Nanobody mutants against a Micromonospora nucleoid-associated protein

The target is a nucleoid-associated protein from Micromonospora; the sequence used here may be only one domain of it. Proteins of this class bind bacterial DNA and help organize the chromosome. The binder is a nanobody, a single antibody domain that binds mainly through three loops, CDR1 to CDR3. Residues are numbered sequentially along each chain, not by an antibody scheme.

Target sequence: MEPAIEDLLAQVHEQQQRIEEIQRSVATMELTGYAGNGDVTVKLKGDGRFTEVTIDPQVLRRYDADTLGQLVLEAVNDGLAKLAAANEARYAPLLGEAQQ

Starting nanobody: QVQLVESGGGLVQPGGSLRLSCAASGSSSSLENVGWYRQAPGKQRELVAHILGDVPPAYADSVKGRFTISRDNAKNTVYLQMNSLKPEDTAVYYCNERRFEFDPRLGRPVVVSDSWGQGTQVTVSS

Modelled complex:
Amino acid sequence: MEPAIEDLLAQVHEQQQRIEEIQRSVATMELTGYAGNGDVTVKLKGDGRFTEVTIDPQVLRRYDADTLGQLVLEAVNDGLAKLAAANEARYAPLLGEAQQ
Amino acid sequence: QVQLVESGGGLVQPGGSLRLSCAASGSSSSLENVGWYRQAPGKQRELVAHILGDVPPAYADSVKGRFTISRDNAKNTVYLQMNSLKPEDTAVYYCNERRFEFDPRLGRPVVVSDSWGQGTQVTVSS
Repeated sequence: MEPAIEDLLAQVHEQQQRIEEIQRSVATMELTGYAGNGDVTVKLKGDGRFTEVTIDPQVLRRYDADTLGQLVLEAVNDGLAKLAAANEARYAPLLGEAQQ
Repeated sequence: QVQLVESGGGLVQPGGSLRLSCAASGSSSSLENVGWYRQAPGKQRELVAHILGDVPPAYADSVKGRFTISRDNAKNTVYLQMNSLKPEDTAVYYCNERRFEFDPRLGRPVVVSDSWGQGTQVTVSS
């Protein structure tokens, strides 16, 4: 049916525009990952690019290089977990419409 | 065991205000990734407002400018301030906390906890 196909194409186009808007919104976010109650923090953009690592100077006096490396890894992984949470939340309205 | 308890619902006239609370009890106290959802009779549950760490809150279009989500870490509580209420806001409101952790074996974050409250009724009628 010609009208049914046109309606489907319009729905696909509208959904693509919503997806693009969500992608832009997420990509510009700044997220912060934490380790050791703020002993080490990292910042990343919503597109996954890490932009900053901050290490509390007191941490340098308390920990050896191996422990500090593990704190940086923990902060990085915390940031990635937050990015996953941001993506889930921003796409949830769209997925609720499609997944049923 | 983490439990979420919603409160603050009730009957209110159009144009009125309510503040919902989502309090966490148990072990995990951060309330880092919390969403308020609502479900009206015969409809699917929908995300209304979401707070995640330092990220600016997100809102459904239908509530932008009227609803505000906030977190009080000292009280381990997330709030939903609802202003300018309309009959279409009538629903059971649920809070949800989800936690993600990076899984090094999968190379991506995964959900490790997904907690829901029992809900609080909000009714907006003249």

The site combines two helical stretches of the target, Q15 to S25 and N77 to L94, with a strand from E30 to Y34. The second helix offers a small, mostly apolar surface (L80, A81, A84, A85, A89) edged by charged K82, E88 and R90. In the starting model, the binder's CDR3 lies along this helix, while CDR2 reaches both the helix and the strand.

Structures and effects alike are computed, the effects from interface scores; nothing here was measured in an experiment. Each mutant is compared with the reference, the best design so far, which at first is the starting nanobody.

1. The first mutation is E32->P, in CDR1. It is predicted to impair binding, so the reference stays as it is. In the reference, the binder's E32 lies against the target's K82. The proline has no reliably modelled position there. A likely reason is the loss of a negative charge beside a positive one.

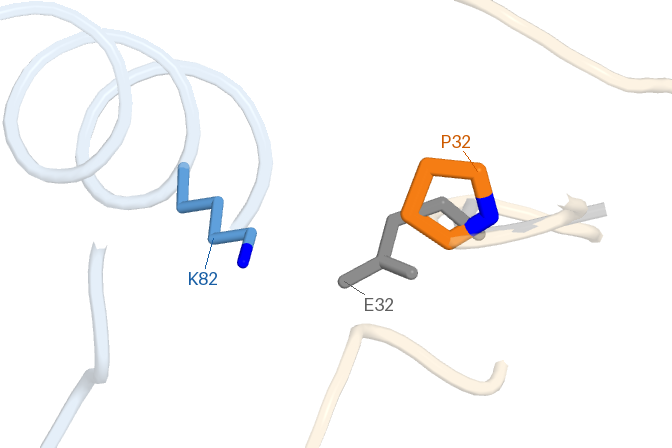
Close-up of E32->P beside the target's K82, with the old side chain in gray, the new one in orange and the target's residue in blue. Here and below, any dashes link polar atoms that lie close in one sampled model; only those that persist from model to model count as bonds in the text.

2. In CDR3, the mutation is R98->Q. Computed binding goes down, and R98 is kept. This arginine packs against the target's E88 and forms a salt bridge with it. Glutamine is polar but uncharged, so it cannot replace the salt bridge, and the model does not settle on a placement for it. Losing the charge pairing probably accounts for the drop.

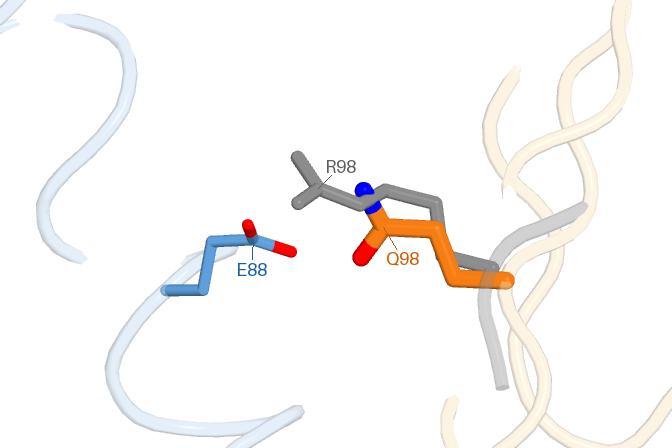
Close-up of R98->Q near the target's E88, with the mutant laid onto the earlier design's pose.

3. V111->K places a lysine further along CDR3. It is predicted to strengthen binding, and the mutant becomes the new reference. V111 has no steady contact with the target, whereas K111 forms a salt bridge with the target's E88. The added pairing of opposite charges is the likely gain. It comes even though the binder's V55 loses its contact with the target's L31.

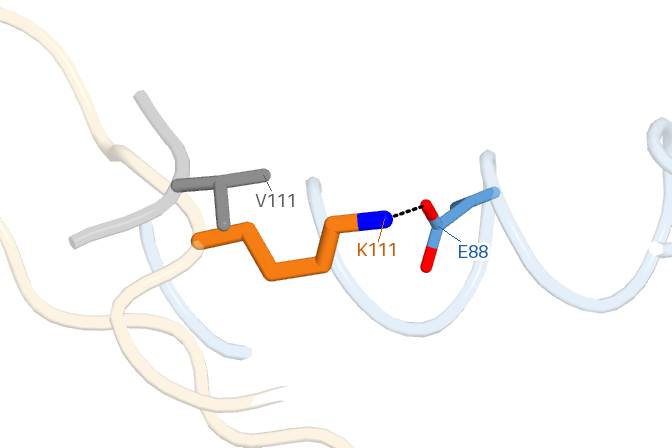
Close-up of V111->K and the target's E88.

4. F102->Y adds a hydroxyl to an aromatic ring in CDR3. The mutant is expected to have reduced affinity, and the reference keeps F102. Both side chains pack on the target's N77 and L80, so the listed contacts do not explain the result. One possibility is that the extra polar group is poorly accommodated there.

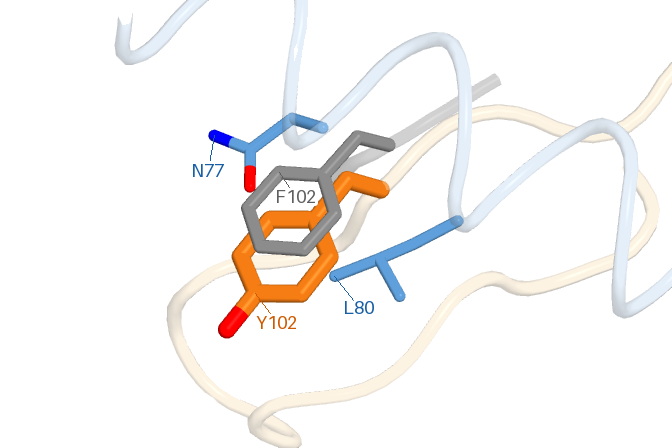
Close-up of F102->Y with the target's N77 and L80.

5. The same kind of change is made nearby in CDR3 with F100->Y. This too is predicted to weaken binding and is not carried forward. F100 covers the target's A81, A84, A85 and E88. Y100 keeps all of these contacts and even gains a hydrogen bond to E88, so the contacts alone would suggest a different result. Perhaps the hydroxyl costs more on this largely apolar surface than the new bond returns.

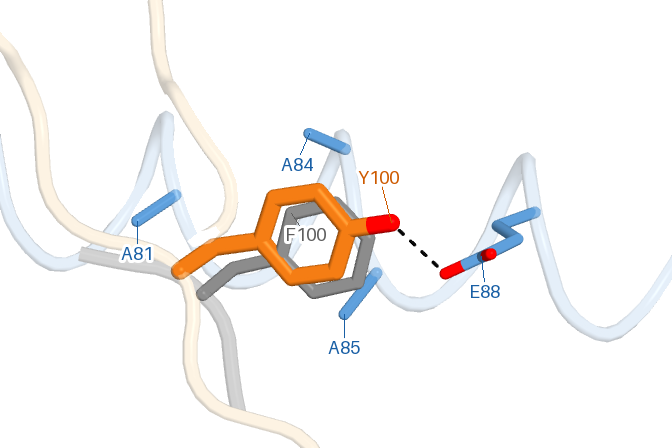
Close-up of F100->Y over the target's A81, A84, A85 and E88.

6. V55->Y puts a large aromatic side chain at the CDR2 position facing the target's strand. It is predicted to destabilize the complex by a wide margin, and V55 stays. In the reference, V55 packs on the target's M29. The tyrosine has no dependable placement, which suggests that its bulk is hard to fit here.

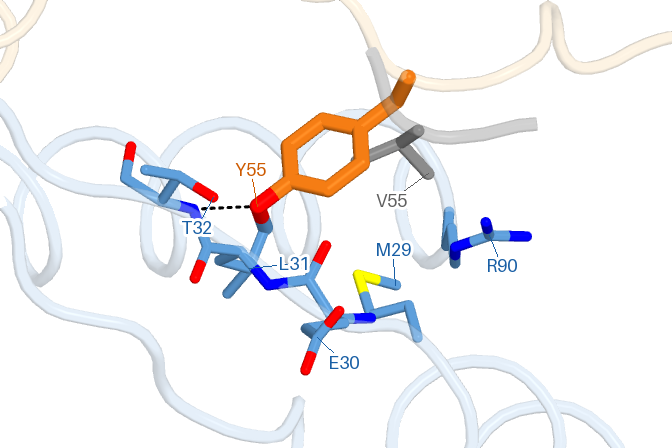
Close-up of V55->Y near the target's M29, E30 and L31.

7. A58->Y enlarges another CDR2 side chain. Computed binding goes up, and this mutant becomes the reference, now carrying K111 and Y58. A58 touches only the target's R90, while Y58 packs on both S25 and R90. Elsewhere in the binder, Y37 now hydrogen-bonds to the backbone of the target's A89 and packs on P93, and L47 packs on A89. The larger aromatic surface plausibly helps by covering more of the target.

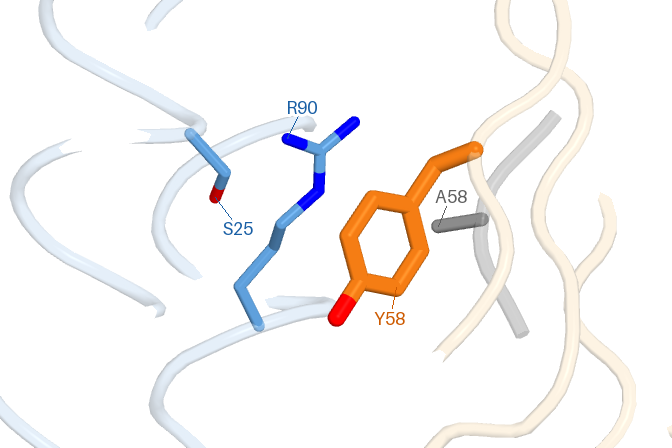
Close-up of A58->Y with the target's S25 and R90.

8. The new tyrosine is then replaced by a lysine, Y58->K. The mutation is predicted to impair binding severely, so Y58 remains. The contacts with the target's S25 and R90 are no longer modelled with confidence. Lysine lacks the aromatic ring and brings a positive charge towards R90, which is also positive; repulsion is a reasonable explanation.

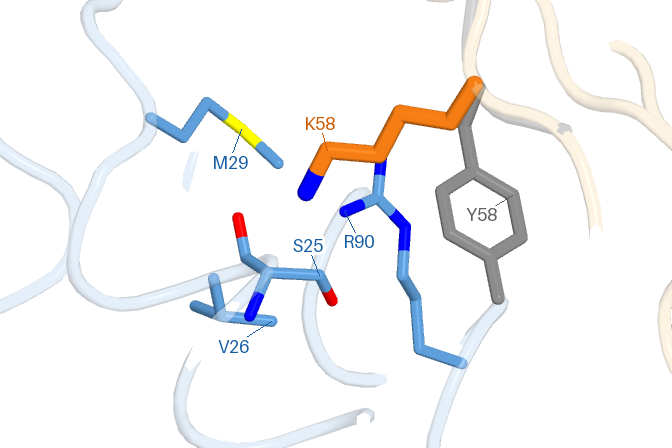
Close-up of Y58->K around the target's S25 and R90, with the mutant laid onto the earlier design's pose.

9. Y58->M tests a flexible, uncharged side chain at the same CDR2 position. It is expected to reduce affinity, and the reference is unchanged. M58 still packs on the target's R90 but no longer on S25. The binder also shifts on the target, and the contacts of Y37 with A89 and P93, and of L47 with A89, disappear. Methionine seems a poor substitute for the broad aromatic ring.

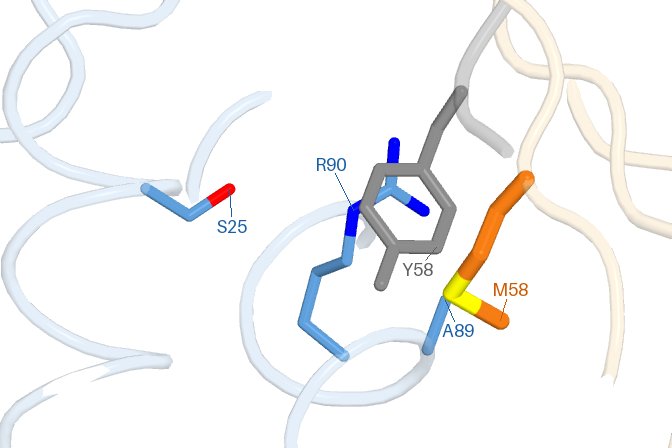
Close-up of Y58->M with the target's S25, A89 and R90.

10. H50->S shortens a CDR2 side chain facing the second helix. Predicted binding is far weaker, and H50 is retained. The histidine packs on the target's A89; the serine makes no steady contact. The binder's L52 also loses the target's A85, although V55 regains L31. The smaller side chain probably leaves the helix less well covered.

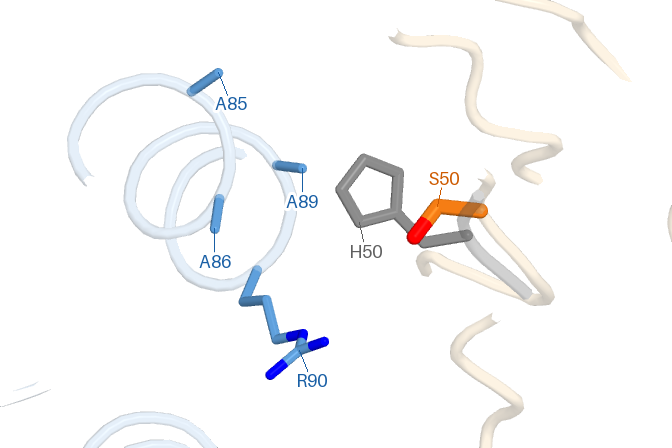
Close-up of H50->S near the target's A85, A86 and A89.

11. F102->M returns to CDR3 with a side chain that is apolar but not aromatic. It is predicted to weaken binding, and F102 stays in the reference. M102 still packs on the target's N77 and L80, but the pose shifts. The binder's E32 gains a salt bridge with the target's K82 and V55 regains L31, while Y37 loses A89 and P93 and L47 loses A89. The flat ring of phenylalanine may simply suit this spot better.

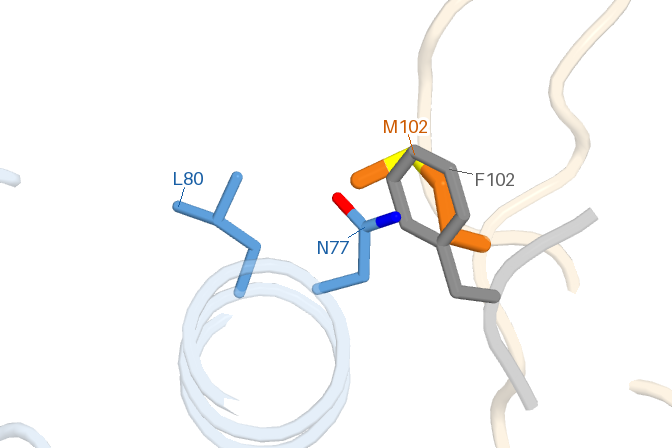
Close-up of F102->M with the target's N77 and L80.

12. D54->E lengthens an acidic CDR2 side chain while keeping its charge. Computed binding goes down, and D54 is kept. The aspartate packs on the target's Y34 and hydrogen-bonds to it; the glutamate makes only marginal contact. V55 regains the target's L31, without rescuing the result. The shorter acid appears to suit this position better.

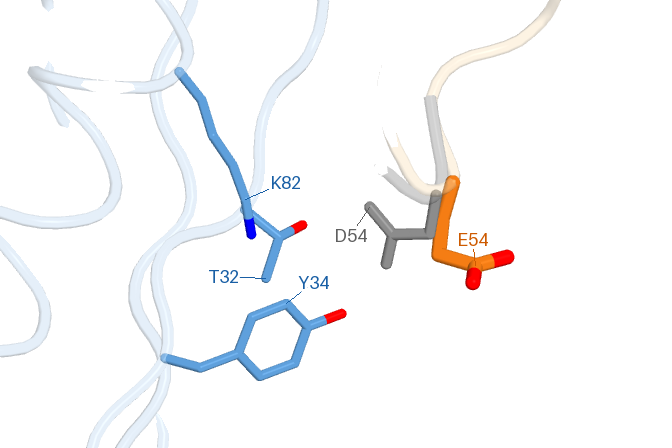
Close-up of D54->E near the target's Y34.

13. L52->F brings an aromatic ring into the middle of CDR2. The complex is predicted to be strongly destabilized, and L52 stays. L52 packs on the target's K82, A85 and A86. F52 keeps K82 and A86 and reaches L31, but gives up A85. Nearby, L47 loses A89 and D54 loses its hydrogen bond to Y34, while K111 now packs on E88. The larger ring probably disturbs a close fit.

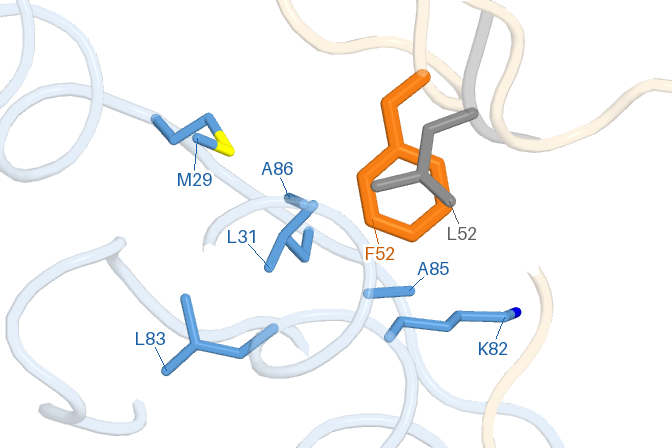
Close-up of L52->F among the target's L31, K82, A85 and A86.

14. H50->L tries an apolar side chain in place of the CDR2 histidine. It is predicted to impair binding greatly, so H50 remains. The histidine's packing on the target's A89 is replaced by a leucine without a trustworthy placement. Leucine is apolar but has no ring, and that difference may matter here.

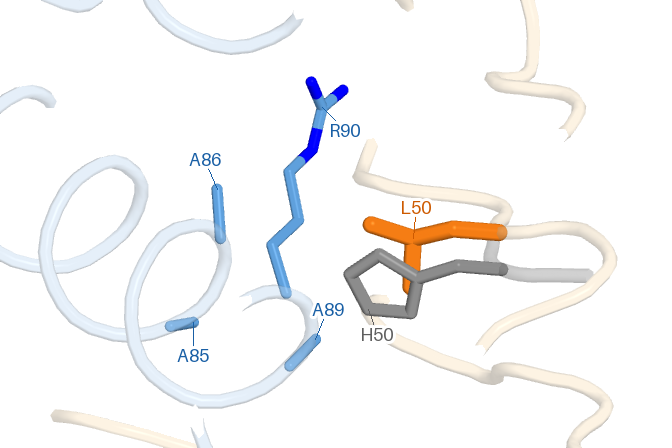
Close-up of H50->L near the target's A85, A86 and A89.

15. L52->Y places a ring with a hydroxyl at the central CDR2 position. This mutant is also expected to bind less tightly, and L52 is kept. Y52 packs on the target's K82 and A85 but loses A86. K111 gains packing on E88, which does not make up the difference. Again, the bulk of a ring is a plausible problem.

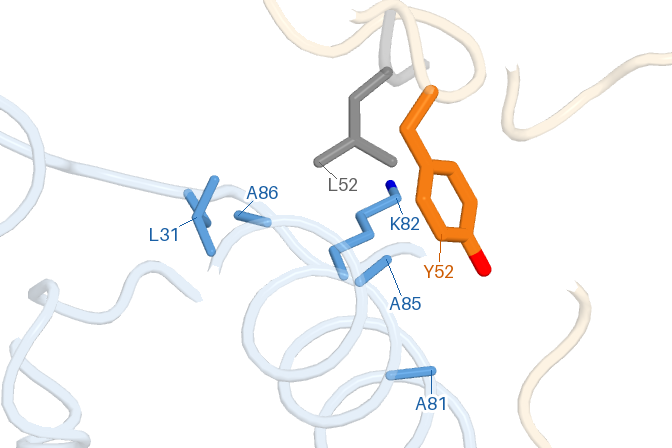
Close-up of L52->Y with the target's K82, A85 and A86.

16. V55->A trims the CDR2 side chain near the target's strand. The change is predicted to enhance affinity, and the mutant becomes the reference. V55 makes only slight contact with the target's M29, E30 and L31; A55 keeps a light touch on E30 and L31. No new contact explains the gain, but a smaller side chain may relieve crowding.

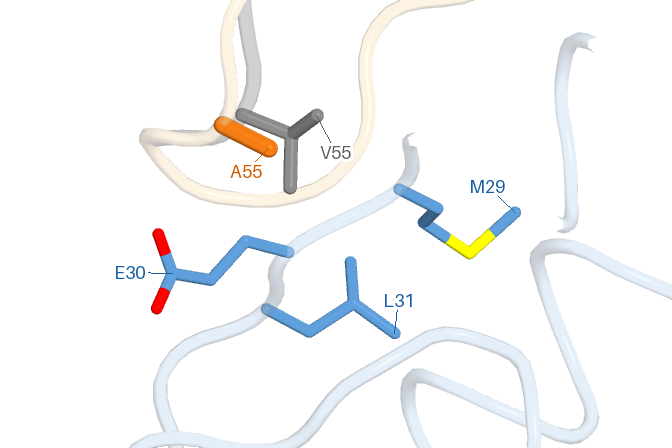
Close-up of V55->A beside the target's M29, E30 and L31.

17. Y59->N replaces an aromatic residue at the edge of CDR2. Predicted binding is essentially unchanged, and the reference keeps Y59. The tyrosine only grazes the target's E21, and the asparagine has no steady contact. With so little interaction to lose, a neutral result is unsurprising.

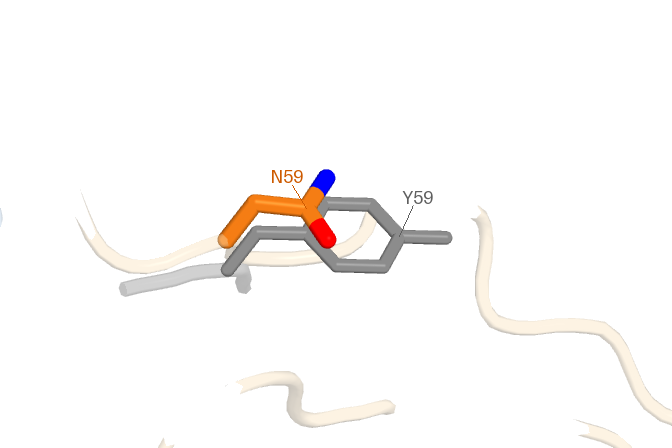
Close-up of Y59->N, where no target residue is close enough to be drawn.

The best design overall therefore carries V111->K, A58->Y and V55->A. Its predicted binding is far better than that of the starting nanobody, and its interface is modelled with confidence.

Final nanobody: QVQLVESGGGLVQPGGSLRLSCAASGSSSSLENVGWYRQAPGKQRELVAHILGDAPPYYADSVKGRFTISRDNAKNTVYLQMNSLKPEDTAVYYCNERRFEFDPRLGRPVKVSDSWGQGTQVTVSS

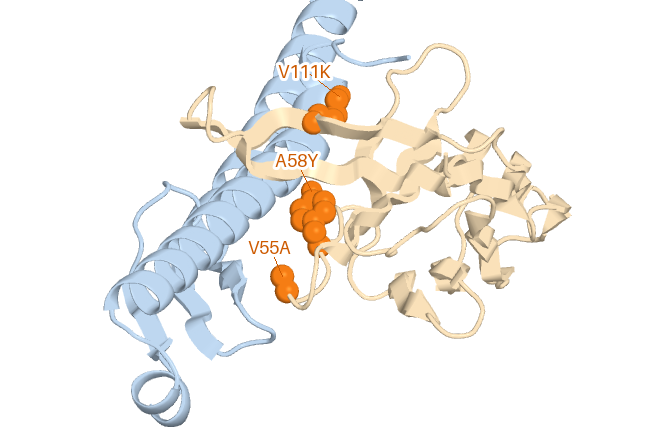
The whole final complex, with the target in pale blue, the binder in pale orange and the side chains that differ from the start as orange spheres.

What this target wants from a binder

The predictions favor a CDR3 that combines aromatic packing with positive charge. Phenylalanine is preferred at positions 100 and 102, against the target's second helix: tyrosine is predicted to be worse at both, and methionine at 102. The target's E88 favors positive partners, R98 and K111. An added hydrogen bond is no guarantee of a gain, as F100->Y shows.

In CDR2, each position has its own size limit. Position 58 favors tyrosine against the target's S25 and R90; lysine is a poor choice beside that arginine. Position 55 favors a small side chain near the strand, and position 52 favors leucine over bulky rings. H50 is best kept, since neither serine nor leucine replaces it, and D54 suits the target's Y34 better than a longer acid does. Position 59 looks tolerant, on the evidence of one mutation.

In CDR1, E32 is preferred to proline near the target's K82, though other side chains remain untested. The final model also shows D61 in a salt bridge with the target's R24, and Y37 and L47 packing against the end of the second helix. None of these three was mutated, so their own contributions remain open.